Biochemist: The target is a DUF4440 domain-containing protein from Chitinophaga.

Target sequence: MNLTATASSMIIDFHVDIAKWFRADESLSKDQLLQYFSADFHMEGPGGNTMGLSELAAWLPVAQGSRPDIVITIDKLEVFSTFHHTLAYYEEKQEMKDKTTVRRSSAVFRMEDGKLKWWQLKEEWI

Starting minibinder: RRRRRRRRRRRVIVFTLYLFFRDARRIYRALERLFRRFRRRRRRRRGRGQYRVEFINLNTGRVIRMTLEHALYFVRMHLRWLEEQRRQ

Structural biologist: All the structures and binding effects here come from computation rather than measurement.

Biochemist: What do the binder mutations R80V and L82A do?

Structural biologist: Arg80 rests against the target's Trp119, while Leu82 has no lasting target contact. Predicted binding is essentially unchanged, so the starting design remains the current lead. Val80 still meets Trp119, suggesting that this contact needs no long, charged side chain.

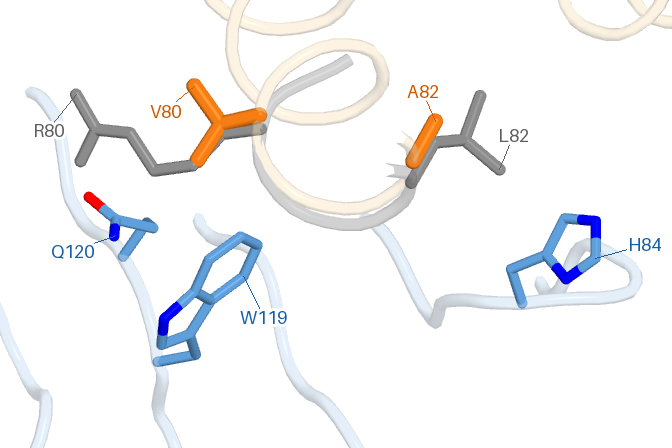
R80V and L82A near the target's His84, Trp119 and Gln120, with old side chains gray, new ones orange and target residues blue. The close-ups each come from a single predicted structure, whose polar contacts are dashed; the discussion ignores those that don't recur across predictions.

Biochemist: How about E69D with Y73W?

Structural biologist: Glu69 forms a salt bridge with the target's Lys122. Tyr73 lies against the target's Glu44, Ser106, Leu121 and Lys122, hydrogen bonding to the Leu121 backbone. The pair is predicted to boost binding and joins the current lead. Trp73 gives up Glu44 and the hydrogen bond but reaches the target's Ala107, Val108 and Gln120, while Asp69 loses the salt bridge. Broader packing by the larger ring may outweigh those polar losses, though the mutations aren't separated.

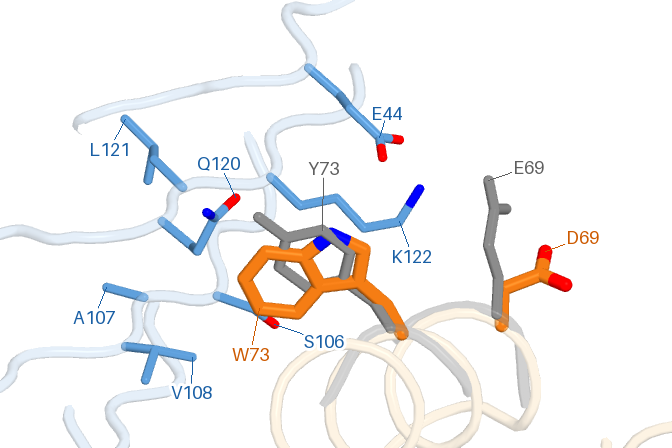
Y73W and E69D, with target residues including Ser106, Val108, Gln120 and Lys122.

Biochemist: And F21K with H70Y?

Structural biologist: Phe21 covers the target's loop at Thr82, Phe83 and His84. His70 touches the target's Tyr89, Arg104 and Lys122 and hydrogen bonds to Ser106. This variant is expected to be a much weaker binder. It has no reliable docked position, so I can only infer that lysine suits the loop poorly or that tyrosine crowds the histidine's site.

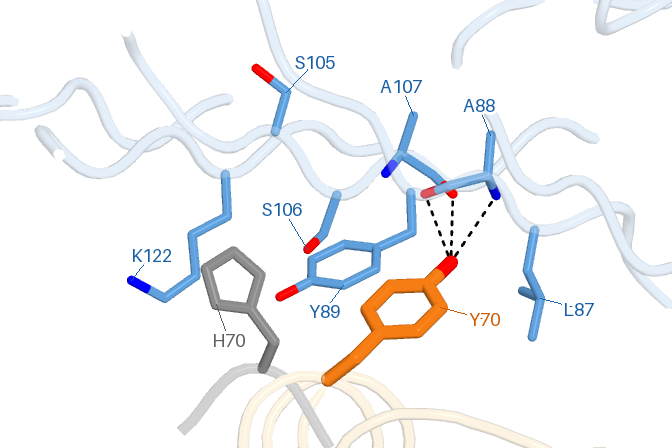
H70Y among the target's Tyr89, Ser105, Ser106 and Lys122.

Biochemist: What happens with F20Y and E84G?

Structural biologist: The binder's Phe20 touches the target's Thr82, and its Glu84 pairs with the target's Arg110. These mutations are predicted to diminish binding. Neither replacement holds its contact, and the binder's Phe21 slips off the target's Phe83 and His84. Glycine may also loosen the helix.

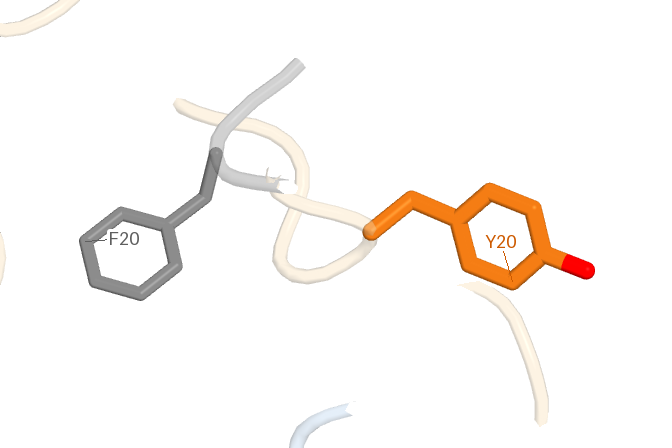
F20Y, with the old binder overlaid on the new pose and no target residue close enough to draw.

Biochemist: What about F21L and H70R?

Structural biologist: Again, Phe21 lies on the target's loop and His70 bonds to its Ser106. A weaker binder is expected. Its placement is too uncertain to read contacts from, but both rounds at these positions suggest that at least one of the original rings fits in a way its replacements can't.

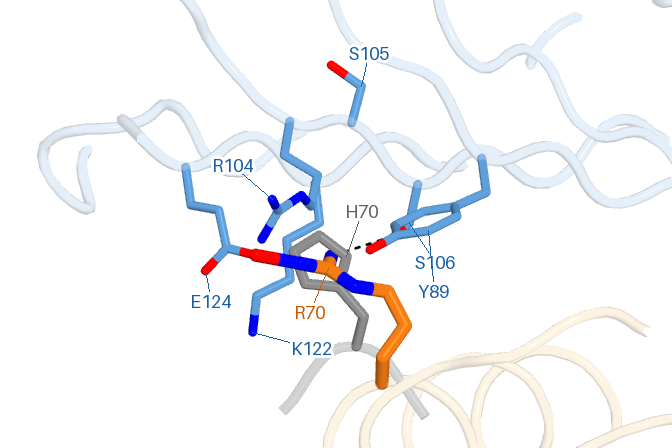
H70R near the target's Tyr89, Ser106, Lys122 and Glu124.

Biochemist: How do T67V and W73S fare?

Structural biologist: Thr67 makes a backbone hydrogen bond to the target's Tyr89, and Trp73 spans the target strands carrying Ser106 and Leu121. The combination is predicted to diminish binding sharply. No dependable pose emerges. Serine probably leaves the tryptophan's surface uncovered, although valine could contribute too.

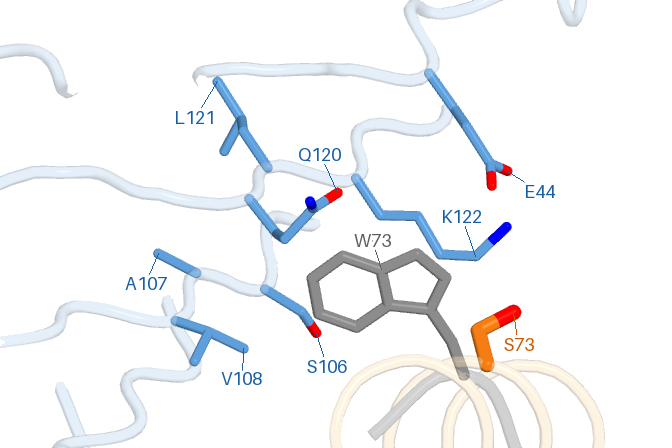
W73S overlaid on the earlier pose, beside the target's Ser106, Val108, Leu121 and Lys122.

Biochemist: And T67S with M77I?

Structural biologist: Thr67 has that backbone bond, and Met77 sits against the target's Val108 and Gln120. This design is expected to be a stronger binder and becomes the current lead. Ser67 keeps the bond, and Ile77 meets the target's Trp119 and Gln120. The binder's Phe74 gains the target's Phe80, and its Phe21 trades Phe83 and His84 for Leu87, while the salt bridge to the target's Arg110 disappears. Together, the mutations may seat the helix better on hydrophobic surface.

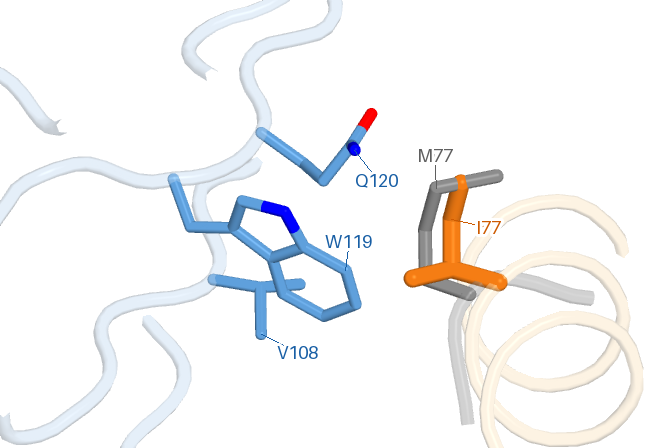
M77I beside the target's Val108, Trp119 and Gln120.

Biochemist: What comes of F74I and H78N?

Structural biologist: Phe74 nestles against the target's Phe80, Leu87, Ser106 and Val108, whereas His78 only grazes its His84. The result is expected to be a far weaker binder. The binder shifts, with Ile74 on the target's Tyr89 and Ser106 and Asn78 brushing its His85 and Leu87. Isoleucine probably cannot fill the hydrophobic patch as the flat ring does.

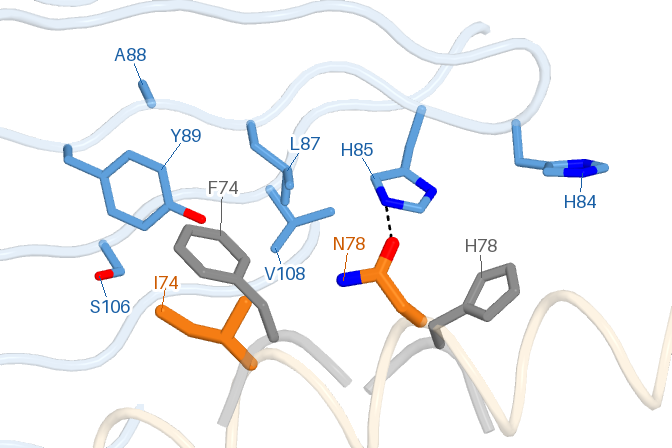
F74I and H78N near the target's His85, Leu87, Tyr89 and Ser106.

Biochemist: What about V53I, R65E and V75L?

Structural biologist: Val53 and Val75 make no persistent target contact, and Arg65 just brushes the target's Tyr89. The trio is predicted to boost binding and is carried into the current lead. Glu65 skims the target's Tyr89 and Arg104, while Ile53 and Leu75 stay off the interface. These contacts don't explain the gain; better packing within the binder is one possibility.

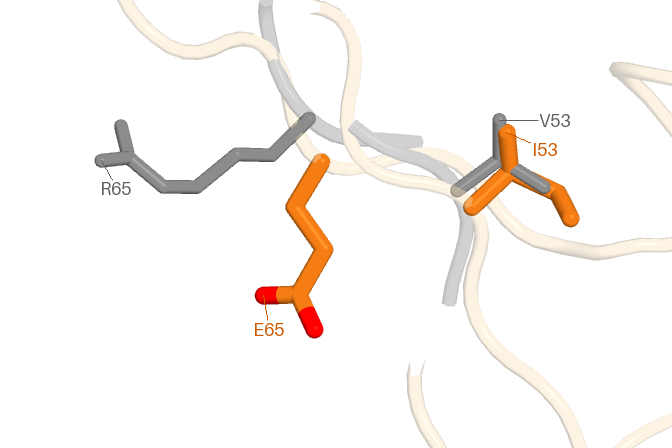
R65E and V53I, with no target residue near enough to show.

Biochemist: And F15I with W81L?

Structural biologist: Phe15 is off the interface, while Trp81 lies against the target's His84, His85 and Trp119. This round is predicted to diminish binding greatly. Leu81 keeps those partners, but the binder's Ser67 loses its bond to the target's Tyr89, and its Phe74 leaves the target's Phe80, despite new hydrogen bonds to the target histidines. Leucine may cover less surface, or Ile15 may disturb the fold.

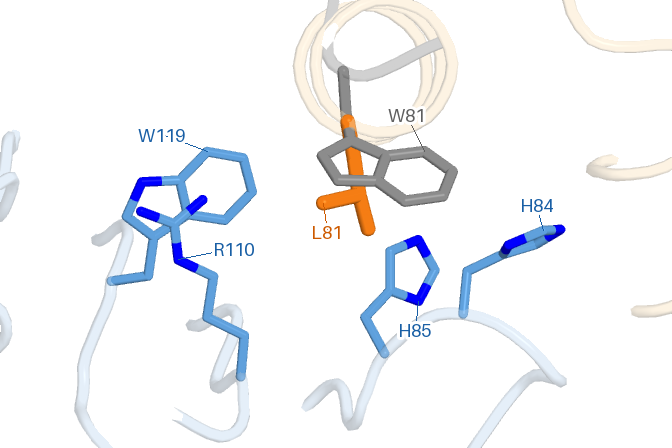
W81L beside the target's His84, His85, Arg110 and Trp119.

Biochemist: What do Y18R and E65R do?

Structural biologist: Tyr18 touches the target's Phe83, and Glu65 lightly meets its Tyr89 and Arg104. Binding is predicted to stay level, so the current lead stands. Arg18 loses Phe83, and Arg65 grazes Tyr89. Unless their effects cancel, neither original residue seems essential.

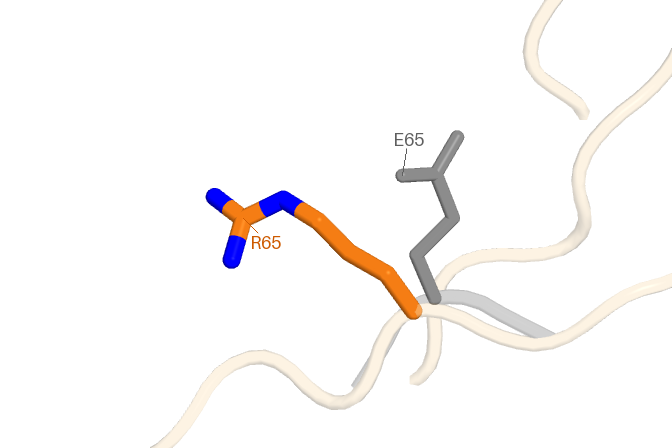
E65R, with no target residue within drawing range.

Biochemist: How about I64E, E65A and D69P?

Structural biologist: Ile64 rests on the target's Glu78 and Phe80, and Glu65 is peripheral. In the current lead, Asp69 forms a salt bridge with the target's Lys122. A much weaker binder is expected. Its pose is unresolved, but Glu64 would plausibly repel the target's Glu78, and proline removes a charge partner while possibly straining the helix.

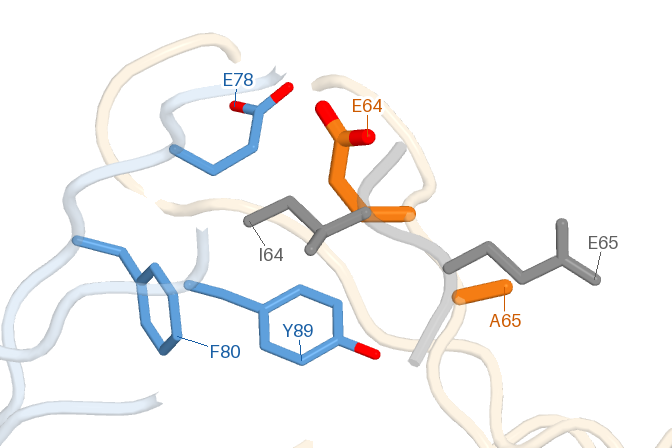
I64E and E65A overlaid on the earlier pose, near the target's Glu78, Phe80 and Tyr89.

Biochemist: And R5I with H78F?

Structural biologist: Arg5 sits in a loop without a steady target partner, and His78 grazes the target's His84. These mutations are predicted to diminish binding substantially. Neither new side chain settles on the target, and the binder moves, losing its backbone bond to the target's Tyr89. His78 may matter more than its light contact suggests.

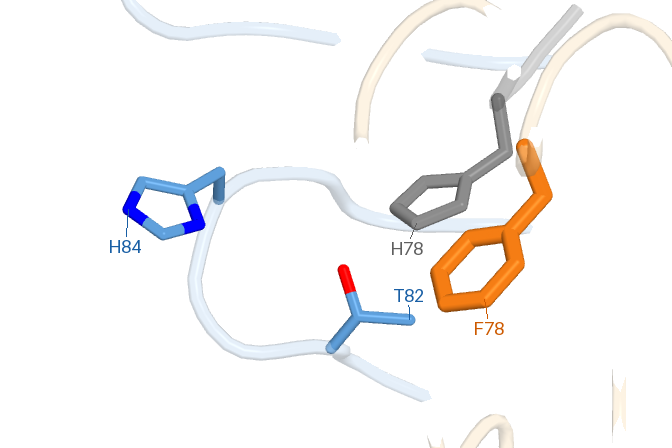
H78F near the target's Thr82 and His84.

Biochemist: What if H78F comes with N59R?

Structural biologist: Asn59 is another loop residue off the interface, and His78 has the same light touch. This too is expected to be a far weaker binder. Phe78 skims the target's His84, and the binder's Phe21 loses the target's Leu87. That hardly explains so large a drop, but the repetition casts suspicion on H78F.

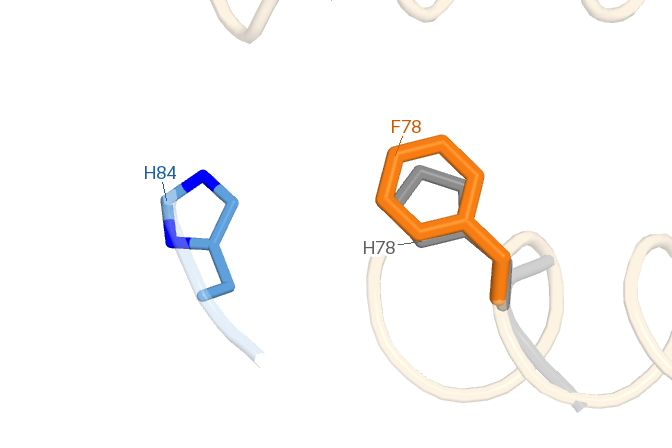
H78F beside the target's His84.

Biochemist: What happens with L17I, W73F and F74M?

Structural biologist: Leu17 touches the target's Phe80, Trp73 spans its strands, and Phe74 occupies the neighboring hydrophobic patch. Together, the mutations are predicted to diminish binding steeply. Ile17 keeps its contact, but Phe73 misses the target's Ala107, and both Phe73 and Met74 miss its Val108. Size and shape seem to matter here beyond hydrophobicity.

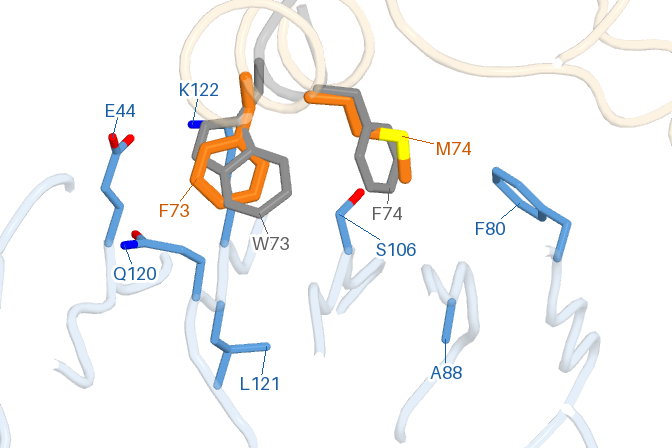
W73F and F74M among the target's Phe80, Ser106, Gln120 and Lys122.

Biochemist: And H78F together with W81L?

Structural biologist: His78 brushes the target's His84, while Trp81 covers its His84, His85 and Trp119. Expect a much weaker binder. In a shifted pose, Phe78 reaches the target's Leu87 and Leu81 retains only His85, while the binder's Leu17 and Phe21 lose contacts. The new packing apparently comes at the expense of the old.

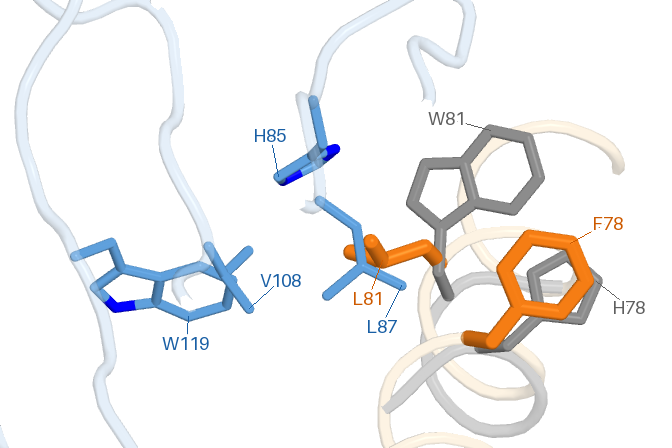
W81L and H78F near the target's His85, Leu87, Val108 and Trp119, with the old binder overlaid on the new pose.

Biochemist: How does I64M do with W81L?

Structural biologist: Ile64 meets the target's Glu78 and Phe80, and Trp81 its loop histidines and Trp119. The pair is predicted to diminish binding. Both replacements keep those partners and Met64 adds the target's Tyr89, but the binder's Phe74 loses Phe80. Every variant with Leu81 falls behind, suggesting that the large ring is useful, though W81L never appears alone.

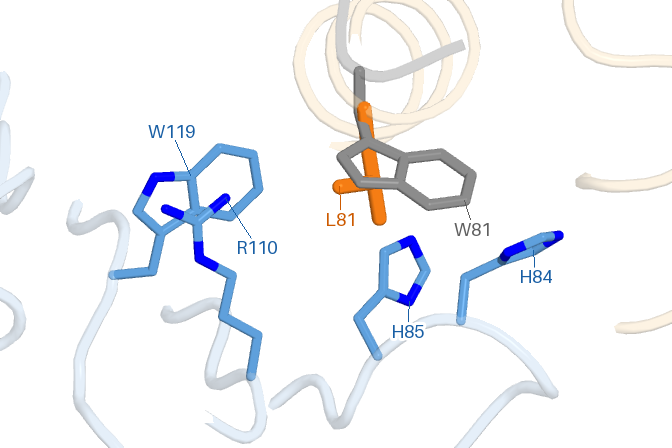
W81L near the target's His84, His85, Arg110 and Trp119.

Biochemist: What about R62H, D69K and W73A?

Structural biologist: Arg62 and Asp69 form salt bridges with the target's Glu78 and Lys122, respectively, and Trp73 lies across its strands. This design is expected to be a far weaker binder. It cannot be placed reliably. Likely causes are the lost charge pairs, repulsion between Lys69 and the target's Lys122, and the missing ring.

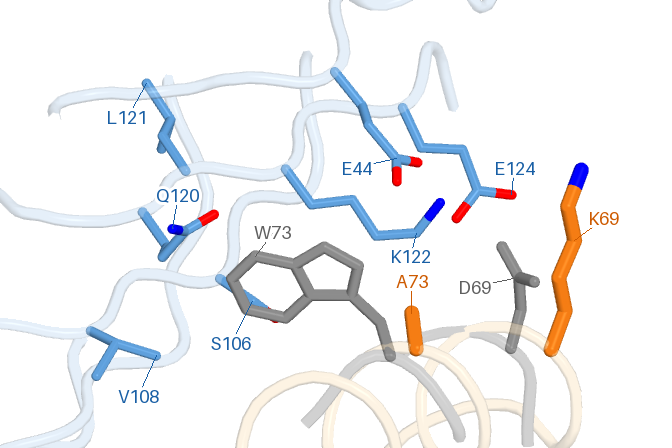
W73A and D69K overlaid on the earlier pose, near the target's Ser106, Val108, Lys122 and Glu124.

Biochemist: Which design is best overall?

Structural biologist: The one carrying V53I, R65E, T67S, E69D, Y73W, V75L and M77I. It is expected to be a much stronger binder than the starting design, and its interface is predicted with confidence.

Final sequence: RRRRRRRRRRRVIVFTLYLFFRDARRIYRALERLFRRFRRRRRRRRGRGQYRIEFINLNTGRVIEMSLDHALWFLRIHLRWLEEQRRQ

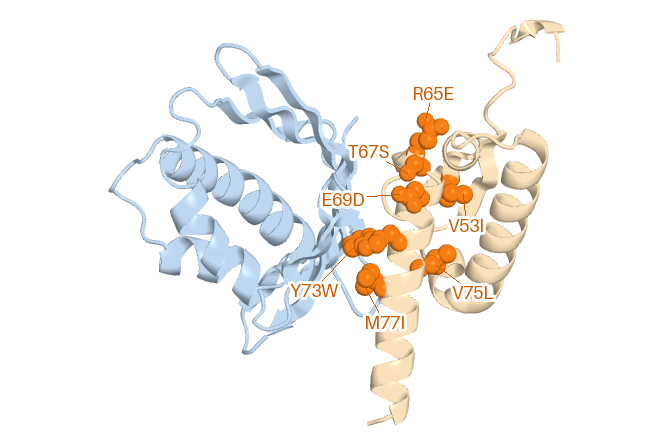
The final complex, with the target pale blue, the binder pale orange and side chains that differ from the start as orange spheres.

Biochemist: So what does this target want from a binder?

Structural biologist: The predictions favor a helix presenting large rings to the target's strands and adjoining loop. On that binder helix, Trp73 spans the target surface from Ser106 to Lys122, Phe74 fills the target patch of Phe80, Leu87 and Val108, and Trp81 covers the target's His84, His85 and Trp119. Ile77 adds hydrophobic packing, and His70 hydrogen bonds to the target's Ser106 and Glu124.

Around these, the binder's hydrophobic Leu17, Phe21, Ile64 and Met66 extend the interface, and its Ser67 backbone bonds to the target's Tyr89. A positive residue at binder position 62 and a negative one at 69 complement the target's Glu78 and Lys122. Binder positions 18, 65, 80 and 82 appear more tolerant.

The predictions disfavor smaller side chains at binder positions 73, 74 and 81, replacement of Phe21, His70 or His78, and like charges facing the target's Glu78 or Lys122. Because the mutations come in groups, each of these preferences remains an inference.